# A nanobody at the helical face of a RelE/ParE toxin

A tryptophan sits in a helix near the start of this target, a bacterial RelE/ParE family toxin from a type II toxin-antitoxin system. Its broad ring belongs to a mostly helical site where hydrophobic side chains lie among charged ones.

The target sequence: MRIFKTKWFAREASSHGISDDELYQAIQSALQGKVVDLGGGVYKKRLNKNRDRAIILTKSAGYWFYTFLYAKQDMANINHRELMGFRELAKHYANLSEEKTTVLVKSKELVEIYDDSKK

The starting nanobody: EVQLVESGGGVVQPGGSLRLSCAASGFLIISSDMSWVRQAPGKGPEWVSSIGWVGGRKMYADSVKGRFTISRDNSKNTLYLQMNSLRPEDTALYYCAKDFDPSSVNFRSSQGTLVTVSS

Computed backbone of the complex, before any changes:
């Protein structure tokens, strides 16, 4: 299992006081079903004592990408146009090769926060 | 590495139209806030337009509202600026920017494309 956050998400998470440990724990909770499945590989997860929402994308073989963070007070729900955009992004991530993923990590467009293979 | 390459500039008469393009590599345009910024001779940079990655929310400077349209093609990783009803005061070097911060002057990563509006 590998967990990533986008550069944009990393900045927002830092400003909201959300640690990588909380992000890791949230994926463990999501694997137990404590998550909202929005379809198309897109999930919504509560963070920061229910004050924030994260949009998380999955790829087959246990890859998780934190992509968007919003405060509950700032947005009631993701609208249809936004959800379609996240589903499109999930398709892009699902089609990334390991080489292209490495390029994004090297350019710091993705930050890896957990890699189970490195035990 | 992040690279942005602008094109489509040229010389046009007042009232004319141009379409600018910005080809991106090293990151996914779908996952970034993208902006057009212009710099007229002897002036500082001026924000022109932005498109938000979530939902594609479009924003414009008051000086260009109703005349300019920002758009993107996520499959081509390309940002566009359609400029209609051009005026001499639109003459500037136009460049695109990833994650533009109006409080920062340090994120021009490209040569831009020159637009000259003159009779």
């Amino acid at each position: 299992m590998r967990i990533f956050k986008t550069k944009w998400f990393a900045r927002e998470a830092s400003s909201h006081g959300i640690s990588d440990d909380e992000l890791y724990q949230a994926i463990q909770s999501a694997l137990q079903g404590k998550v909202v499945d929005l379809g198309g590989g897109v999930y919504k997860k509560r963070l920061n004592k229910n004050r924030d929402r994260a949009i998380i994308l999955t790829k087959s073989a246990g890859y998780w990408f934190y992509t968007f963070l919003y405060a509950k007070q700032d947005m009631a729900n993701i609208n249809h146009r936004e959800l379609m955009g996240f589903r499109e992004l999930a398709k892009h991530y699902a089609n990334l090769s390991e080489e292209k993923t490495t390029v994004l990590v090297k350019s710091k467009e993705l930050v890896e926060i957990y890699d189970d293979s490195k035990k | 590495e992040v690279q942005l390459v602008e094109s489509g500039g040229g010389v046009v008469q007042p009232g004319g139209s141009l379409r600018l393009s910005c080809a991106a590599s090293g990151f996914l345009i779908i996952s970034s806030d993208m902006s057009w910024v212009r710099q007229a001779p002897g002036k500082g940079p001026e924000w022109v337009s932005s498109i938000g990655w979530v939902g594609g929310r479009k924003m414009y400077a008051d000086s260009v509202k109703g005349r300019f349209t920002i758009s993107r093609d996520n499959s081509k990783n390309t940002l566009y600026l359609q400029m209609n009803s051009l005026r001499p005061e639109d003459t500037a070097l136009y460049y695109c920017a990833k994650d533009f911060d109006p409080s920062s002057v340090n994120f021009r990563s490209s040569q831009g494309t020159l637009v000259t509006v003159s009779s």

Structures and outcomes here were computed rather than measured, with each effect judged by comparing predicted interfaces. Numbering runs sequentially along each chain instead of following an antibody scheme. A script chose the mutations, all in the binder, and each variant was built on the running best and compared with it.

In the starting model, the nanobody's first binding loop laid F27 against target E109, L28 against target Y93, I30 against target E88 and L89, and S31 against that same leucine. In the second loop, W53 met the target's tryptophan, W8, along with T67, F68 and F86. Binder V54 rested on target F68, E82 and F86, while the G55 backbone hydrogen-bonded to target R81. Elsewhere, binder N74 hydrogen-bonded to target E88, and binder K98 formed a salt bridge with target E109, close to the like charge of target K7.

## The first and second loops

The first variant combined I to Y at position 30 with V to L at position 54, and it ranked lower. Both original residues had fitted compact, branched side chains against the target helix carrying F86 and L89. Their larger replacements may have crowded it, but the variant could not be placed with confidence.

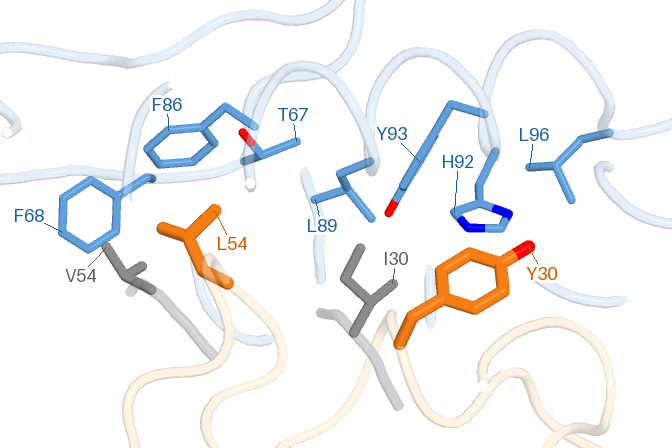
I to Y at position 30 and V to L at position 54, with old side chains gray, new ones orange, and target residues including F68, F86 and L89 blue. In every panel, a dashed line is a polar contact in that particular model; only those that persist from model to model count as bonds in the text.

Next came W to R at position 53, F to Y at position 100 and P to D at position 102. Predicted binding was weaker, and no reliable arrangement emerged. Of the replaced residues, only W53 had touched the target steadily, at the aromatic patch around W8, though the third-loop mutations could have acted through loop shape.

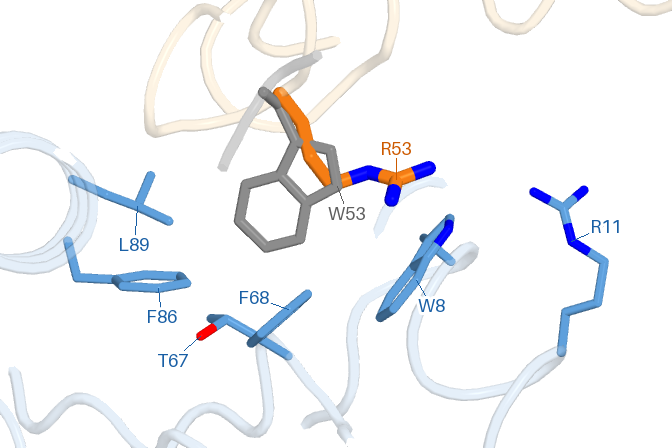
W to R at position 53, beside target W8, R11, F68 and F86.

G to Y at position 26, together with S to A at position 31, gave a better predicted binder. The glycine had only grazed target L104, S107 and E109, whereas the tyrosine leaned on target V103 and made a backbone hydrogen bond to S107. Alanine kept the contact with target L89, a nonpolar partner suited to its methyl group. Either mutation could have been responsible, and both entered the running best.

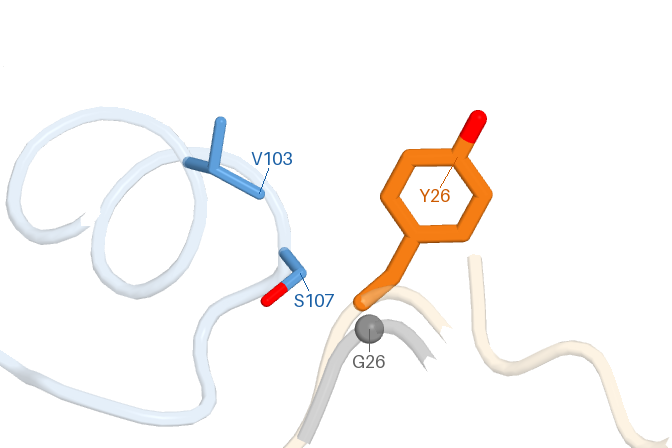
G to Y at position 26, beside target V103 and S107.

With Y to F at position 26, F to Y at position 27 and W to L at position 53, the design ranked far lower. The old residues had reached target V103, S107 and E109 from the first loop and the aromatic patch from the second. Without a dependable model of the new contacts, the loss could not be traced to either loop.

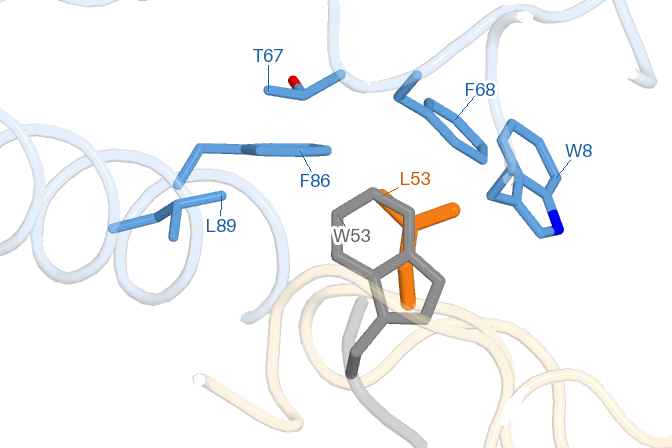
W to L at position 53, among target W8, T67, F68 and F86.

## Around the target's R81 and F86

Mutating F to P at position 27, G to Y at position 55 and R to G at position 57 made predicted binding much weaker. Binder F27 had lain against target E109 and G55 had bonded to target R81, while R57 had no steady partner. The new placement was uncertain, but proline restricts a backbone and glycine frees it, so both loops may have changed shape.

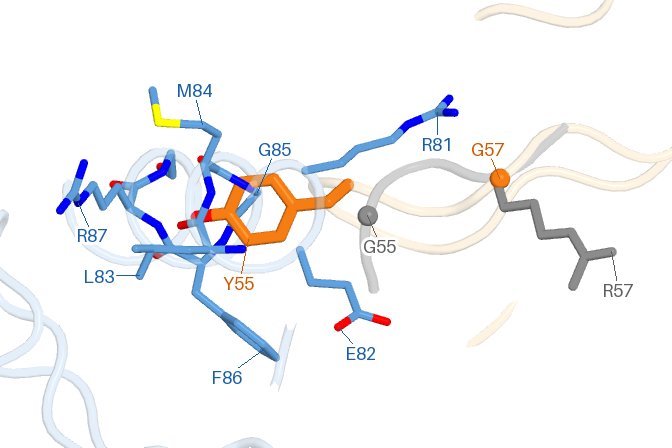
G to Y at position 55 and R to G at position 57, overlaid on the earlier design's pose beside target residues R81 through E88.

Another variant carried I to Y at position 30, V to E at position 54 and K to Y at position 58. It was a far poorer predicted binder, with no convincing fit. In the running best, I30 touched target E88, L89 and H92, and K58 had no lasting contact. Glutamate would plausibly be unwelcome in valine's place, between the target's F68 and F86 rings and its acidic E82.

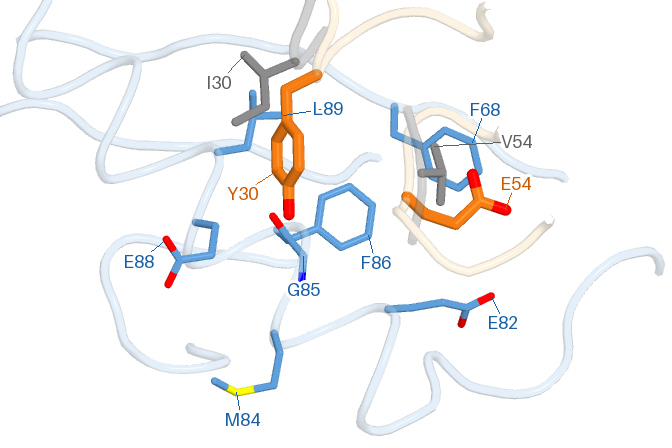
I to Y at position 30 and V to E at position 54, near target F68, E82, F86 and L89.

The pairing of W to R at position 53 with R to S at position 57 ranked lower. Arginine still lay against target W8 but gave up T67, F68 and F86, and serine only brushed target R81. Binder V54 also traded target F68 and E82 for G85. These contacts did not establish which mutation was costly.

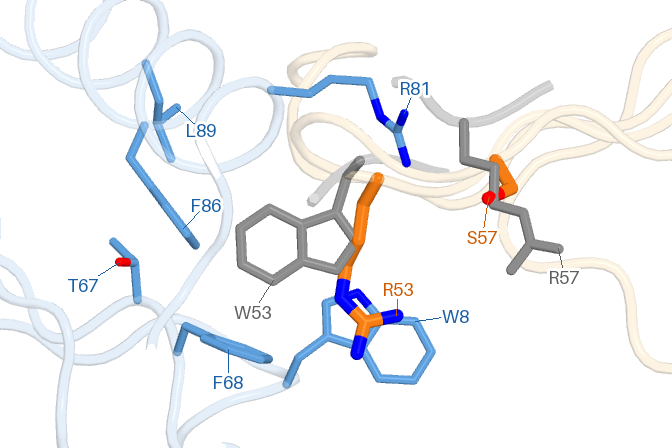
W to R at position 53 and R to S at position 57, with target W8, F68, R81 and F86.

## The aromatic residues Y93 and W8 of the target

After Y to G at position 26 and L to I at position 28, the nanobody was expected to be a much weaker binder. The ring that had met target V103 was gone, and the leucine lying on target Y93 and L104 had changed shape. Isoleucine branches nearer the backbone and may have fitted badly, although the complex was too uncertain to confirm this.

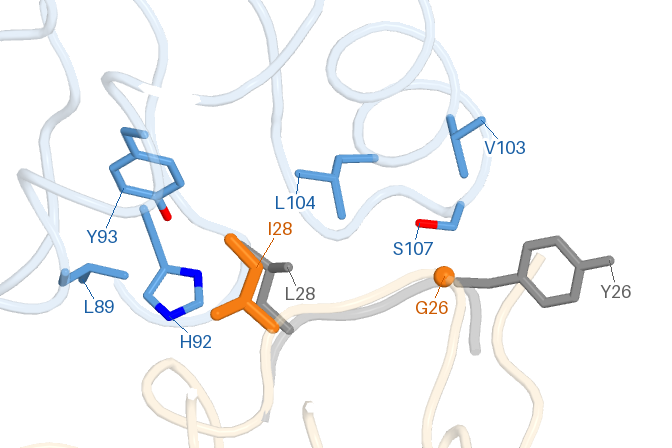
L to I at position 28 and Y to G at position 26, near target Y93, V103, L104 and S107.

W to H at position 53 plus R to S at position 57 ranked far lower. Histidine is smaller and more polar than tryptophan, so it may have covered target W8 and its neighbors poorly. No trustworthy placement was found, and the loss of binder R57 could also have mattered despite its lack of a steady contact.

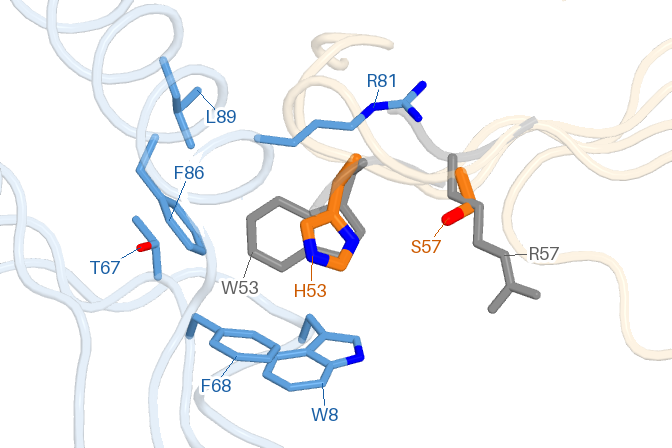
W to H at position 53 and R to S at position 57, superimposed on the earlier design's pose near target W8, F68, R81 and F86.

## The target's E109 and H92

Predicted binding was far weaker with G to Y at position 55 and K to H at position 98. The original residues had supplied the backbone bond to target R81 and the salt bridge to target E109. A mostly neutral histidine would replace lysine's charge poorly, and tyrosine might strain the second loop's turn, but the new geometry was unresolved.

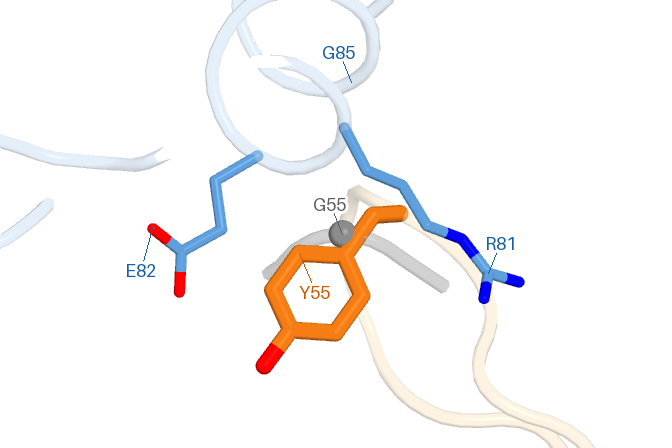
G to Y at position 55, beside target R81, E82 and G85.

F to Y at position 27 and L to V at position 28 produced a poorer predicted binder. The nanobody shifted: Y27 met target H92 instead of E109, and the shorter V28 kept target L104 but lost Y93. Binder V2 picked up target E109, while Y26 gained target K100 and L104 and lost its bond to S107. Target E88 lost its contact with binder I30 and its hydrogen bond with N74. The new contacts apparently did not compensate.

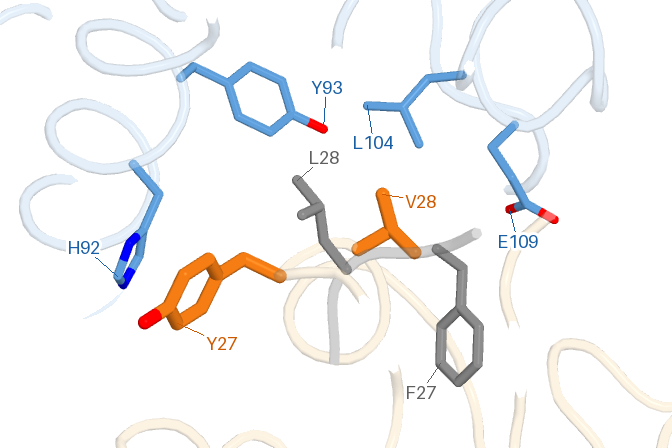
L to V at position 28 and F to Y at position 27, with target H92, Y93, L104 and E109.

A variant joining I to Y at position 30 with G to Y at position 55 ranked far lower and had no well-defined position on the toxin. The old residues had followed one target helix, from R81 to H92. Added bulk along it may have kept the loops from settling.

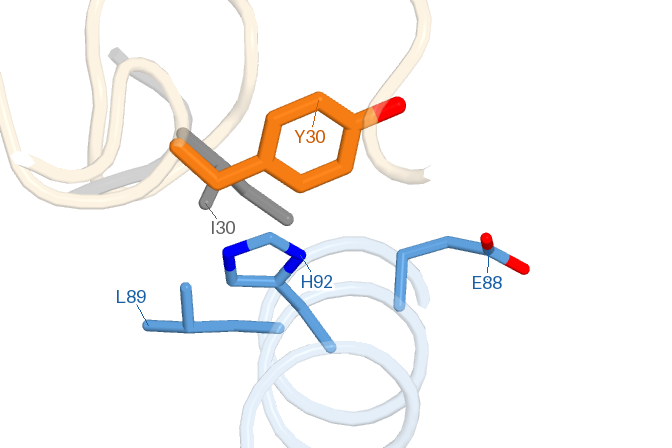
I to Y at position 30, facing target E88, L89 and H92.

F to I at position 27, L to T at position 28 and K to H at position 98 together left predicted binding much weaker. Binder F27 and K98 had both engaged target E109, and L28 had covered target Y93 and L104. Losing hydrophobic surface and charge at once is a plausible cause, though the replacements' contacts could not be read reliably.

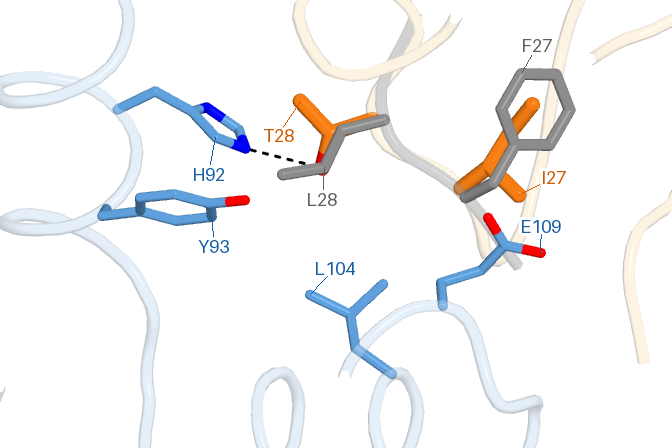
L to T at position 28 and F to I at position 27, near target H92, Y93, L104 and E109.

## The target's S107, K7 and W8

Y to G at position 26 with W to R at position 53 ranked higher, and both were carried forward. Glycine lost target V103 but kept the backbone bond to S107, which needs no side chain. Arginine again lay on target W8, and V54 again exchanged target F68 and E82 for G85. This time, binder A31 gained a backbone hydrogen bond to target W8, and binder D99 formed a salt bridge with target K7.

Each mutation had earlier appeared in lower-ranking variants, which suggests that its value depended on the rest of the sequence. Here the new polar contacts may have outweighed the lost packing.

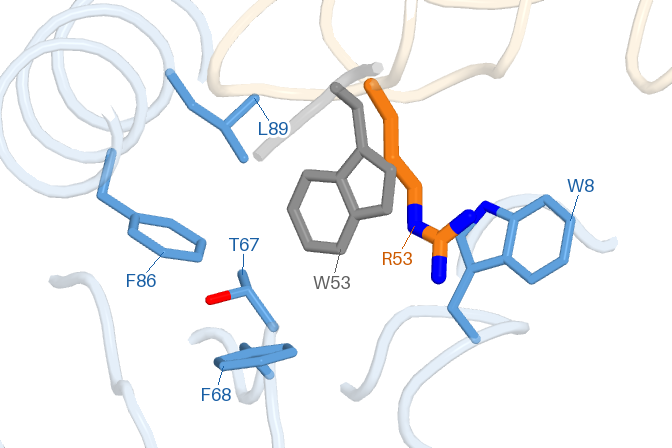
W to R at position 53, with target W8, T67, F68, F86 and L89.

The combination of G to D at position 26, R to N at position 53 and R to T at position 57 was a far poorer predicted binder. Its placement was unclear. Aspartate might have disturbed the backbone bond to target S107, and asparagine lacks the reach with which arginine had met target W8.

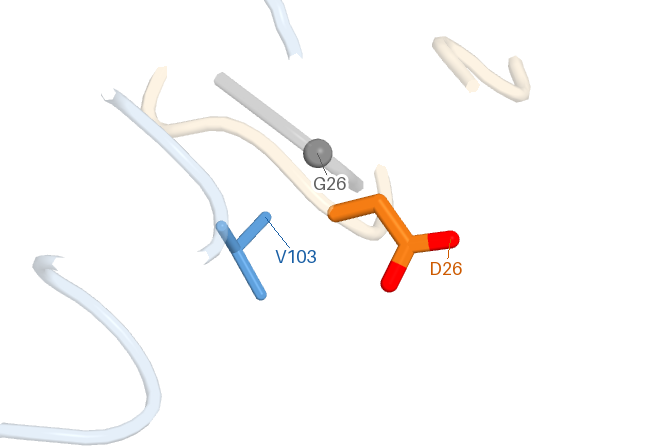
G to D at position 26, laid onto the earlier design's pose near target V103.

With G to R at position 52, F to Y at position 100 and V to S at position 105, predicted binding was stronger, and this variant became the running best. None of these positions touched the target steadily before or after, and binder G55 lost its bond to target R81. The contacts did not explain the gain.

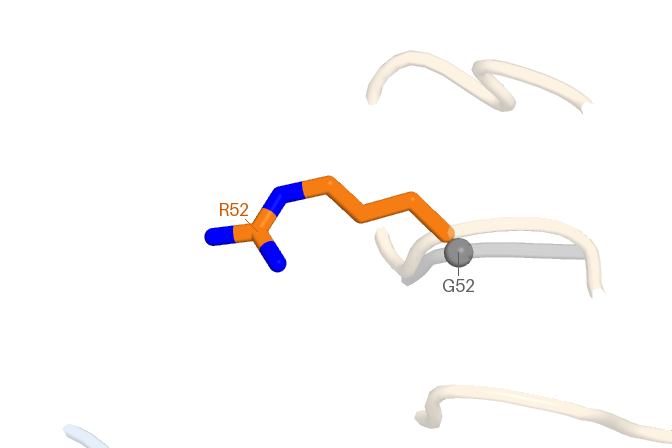
G to R at position 52, with no target residue near enough to draw.

A to Y at position 31 alongside K to Q at position 98 ranked far lower, without a credible modelled fit. Alanine's backbone had bonded to target W8, a close approach that a large ring might obstruct. Glutamine also removed the charge that had paired with target E109, and any relief from repulsion by target K7 was apparently insufficient.

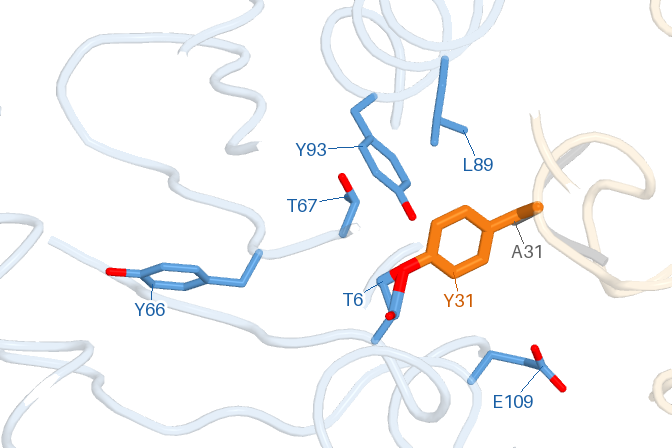
A to Y at position 31, among target T6, Y66, T67, L89 and Y93.

S to R at position 32 and R to N at position 53 gave a design expected to be a much weaker binder. Serine had only skimmed target E109, while R53 had rested on target W8. The model offered no firm arrangement, but crowding near target K7 or a loss of contact with W8 could account for the drop.

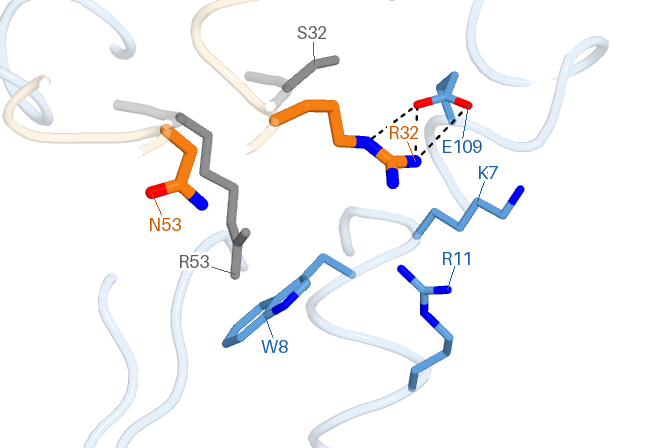
S to R at position 32 and R to N at position 53, near target K7, W8, R11 and E109.

## The whole interface

The best design overall was: EVQLVESGGGVVQPGGSLRLSCAASGFLIIASDMSWVRQAPGKGPEWVSSIRRVGGRKMYADSVKGRFTISRDNSKNTLYLQMNSLRPEDTALYYCAKDYDPSSSNFRSSQGTLVTVSS

It ranked far higher than the start and had a confidently predicted interface. It carried S to A at position 31, G to R at position 52, W to R at position 53, F to Y at position 100 and V to S at position 105. Position 26 had returned to glycine.

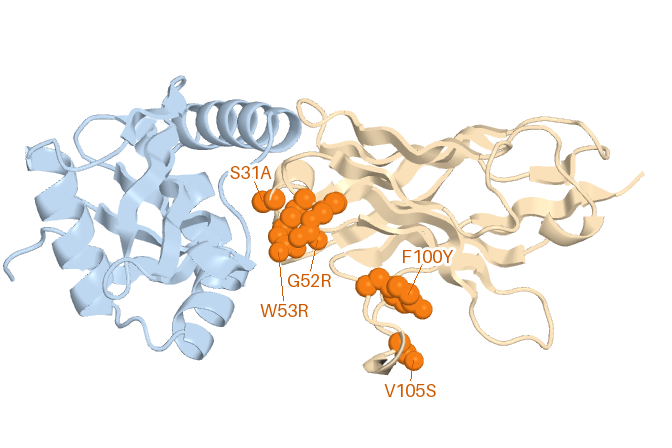
The final complex, with the target pale blue, the binder pale orange and side chains that differ from the start as orange spheres.

The predictions favored a hydrophobic first loop, with F27 on target E109, L28 on target Y93, and I30 on target E88, L89 and H92. Around target W8, they favored a small residue at binder position 31, bonding through its backbone, and a long side chain at 53, where arginine ranked higher only in some company. A compact valine at 54 suited target G85 and F86. Polar pairs completed the interface: binder N74 with target E88, positive K98 with target E109, and negative D99 with target K7.

The predictions disfavored variants with tyrosine at binder positions 30, 31 or 55, with leucine, histidine or asparagine at 53, or with replacements for F27, L28, V54, R57 or K98. Because every variant combined mutations, none of these effects was isolated. Taken together, they favored keeping the fitted hydrophobic side chains and paired charges, and avoiding extra bulk against the target helix that runs from R81 to Y93.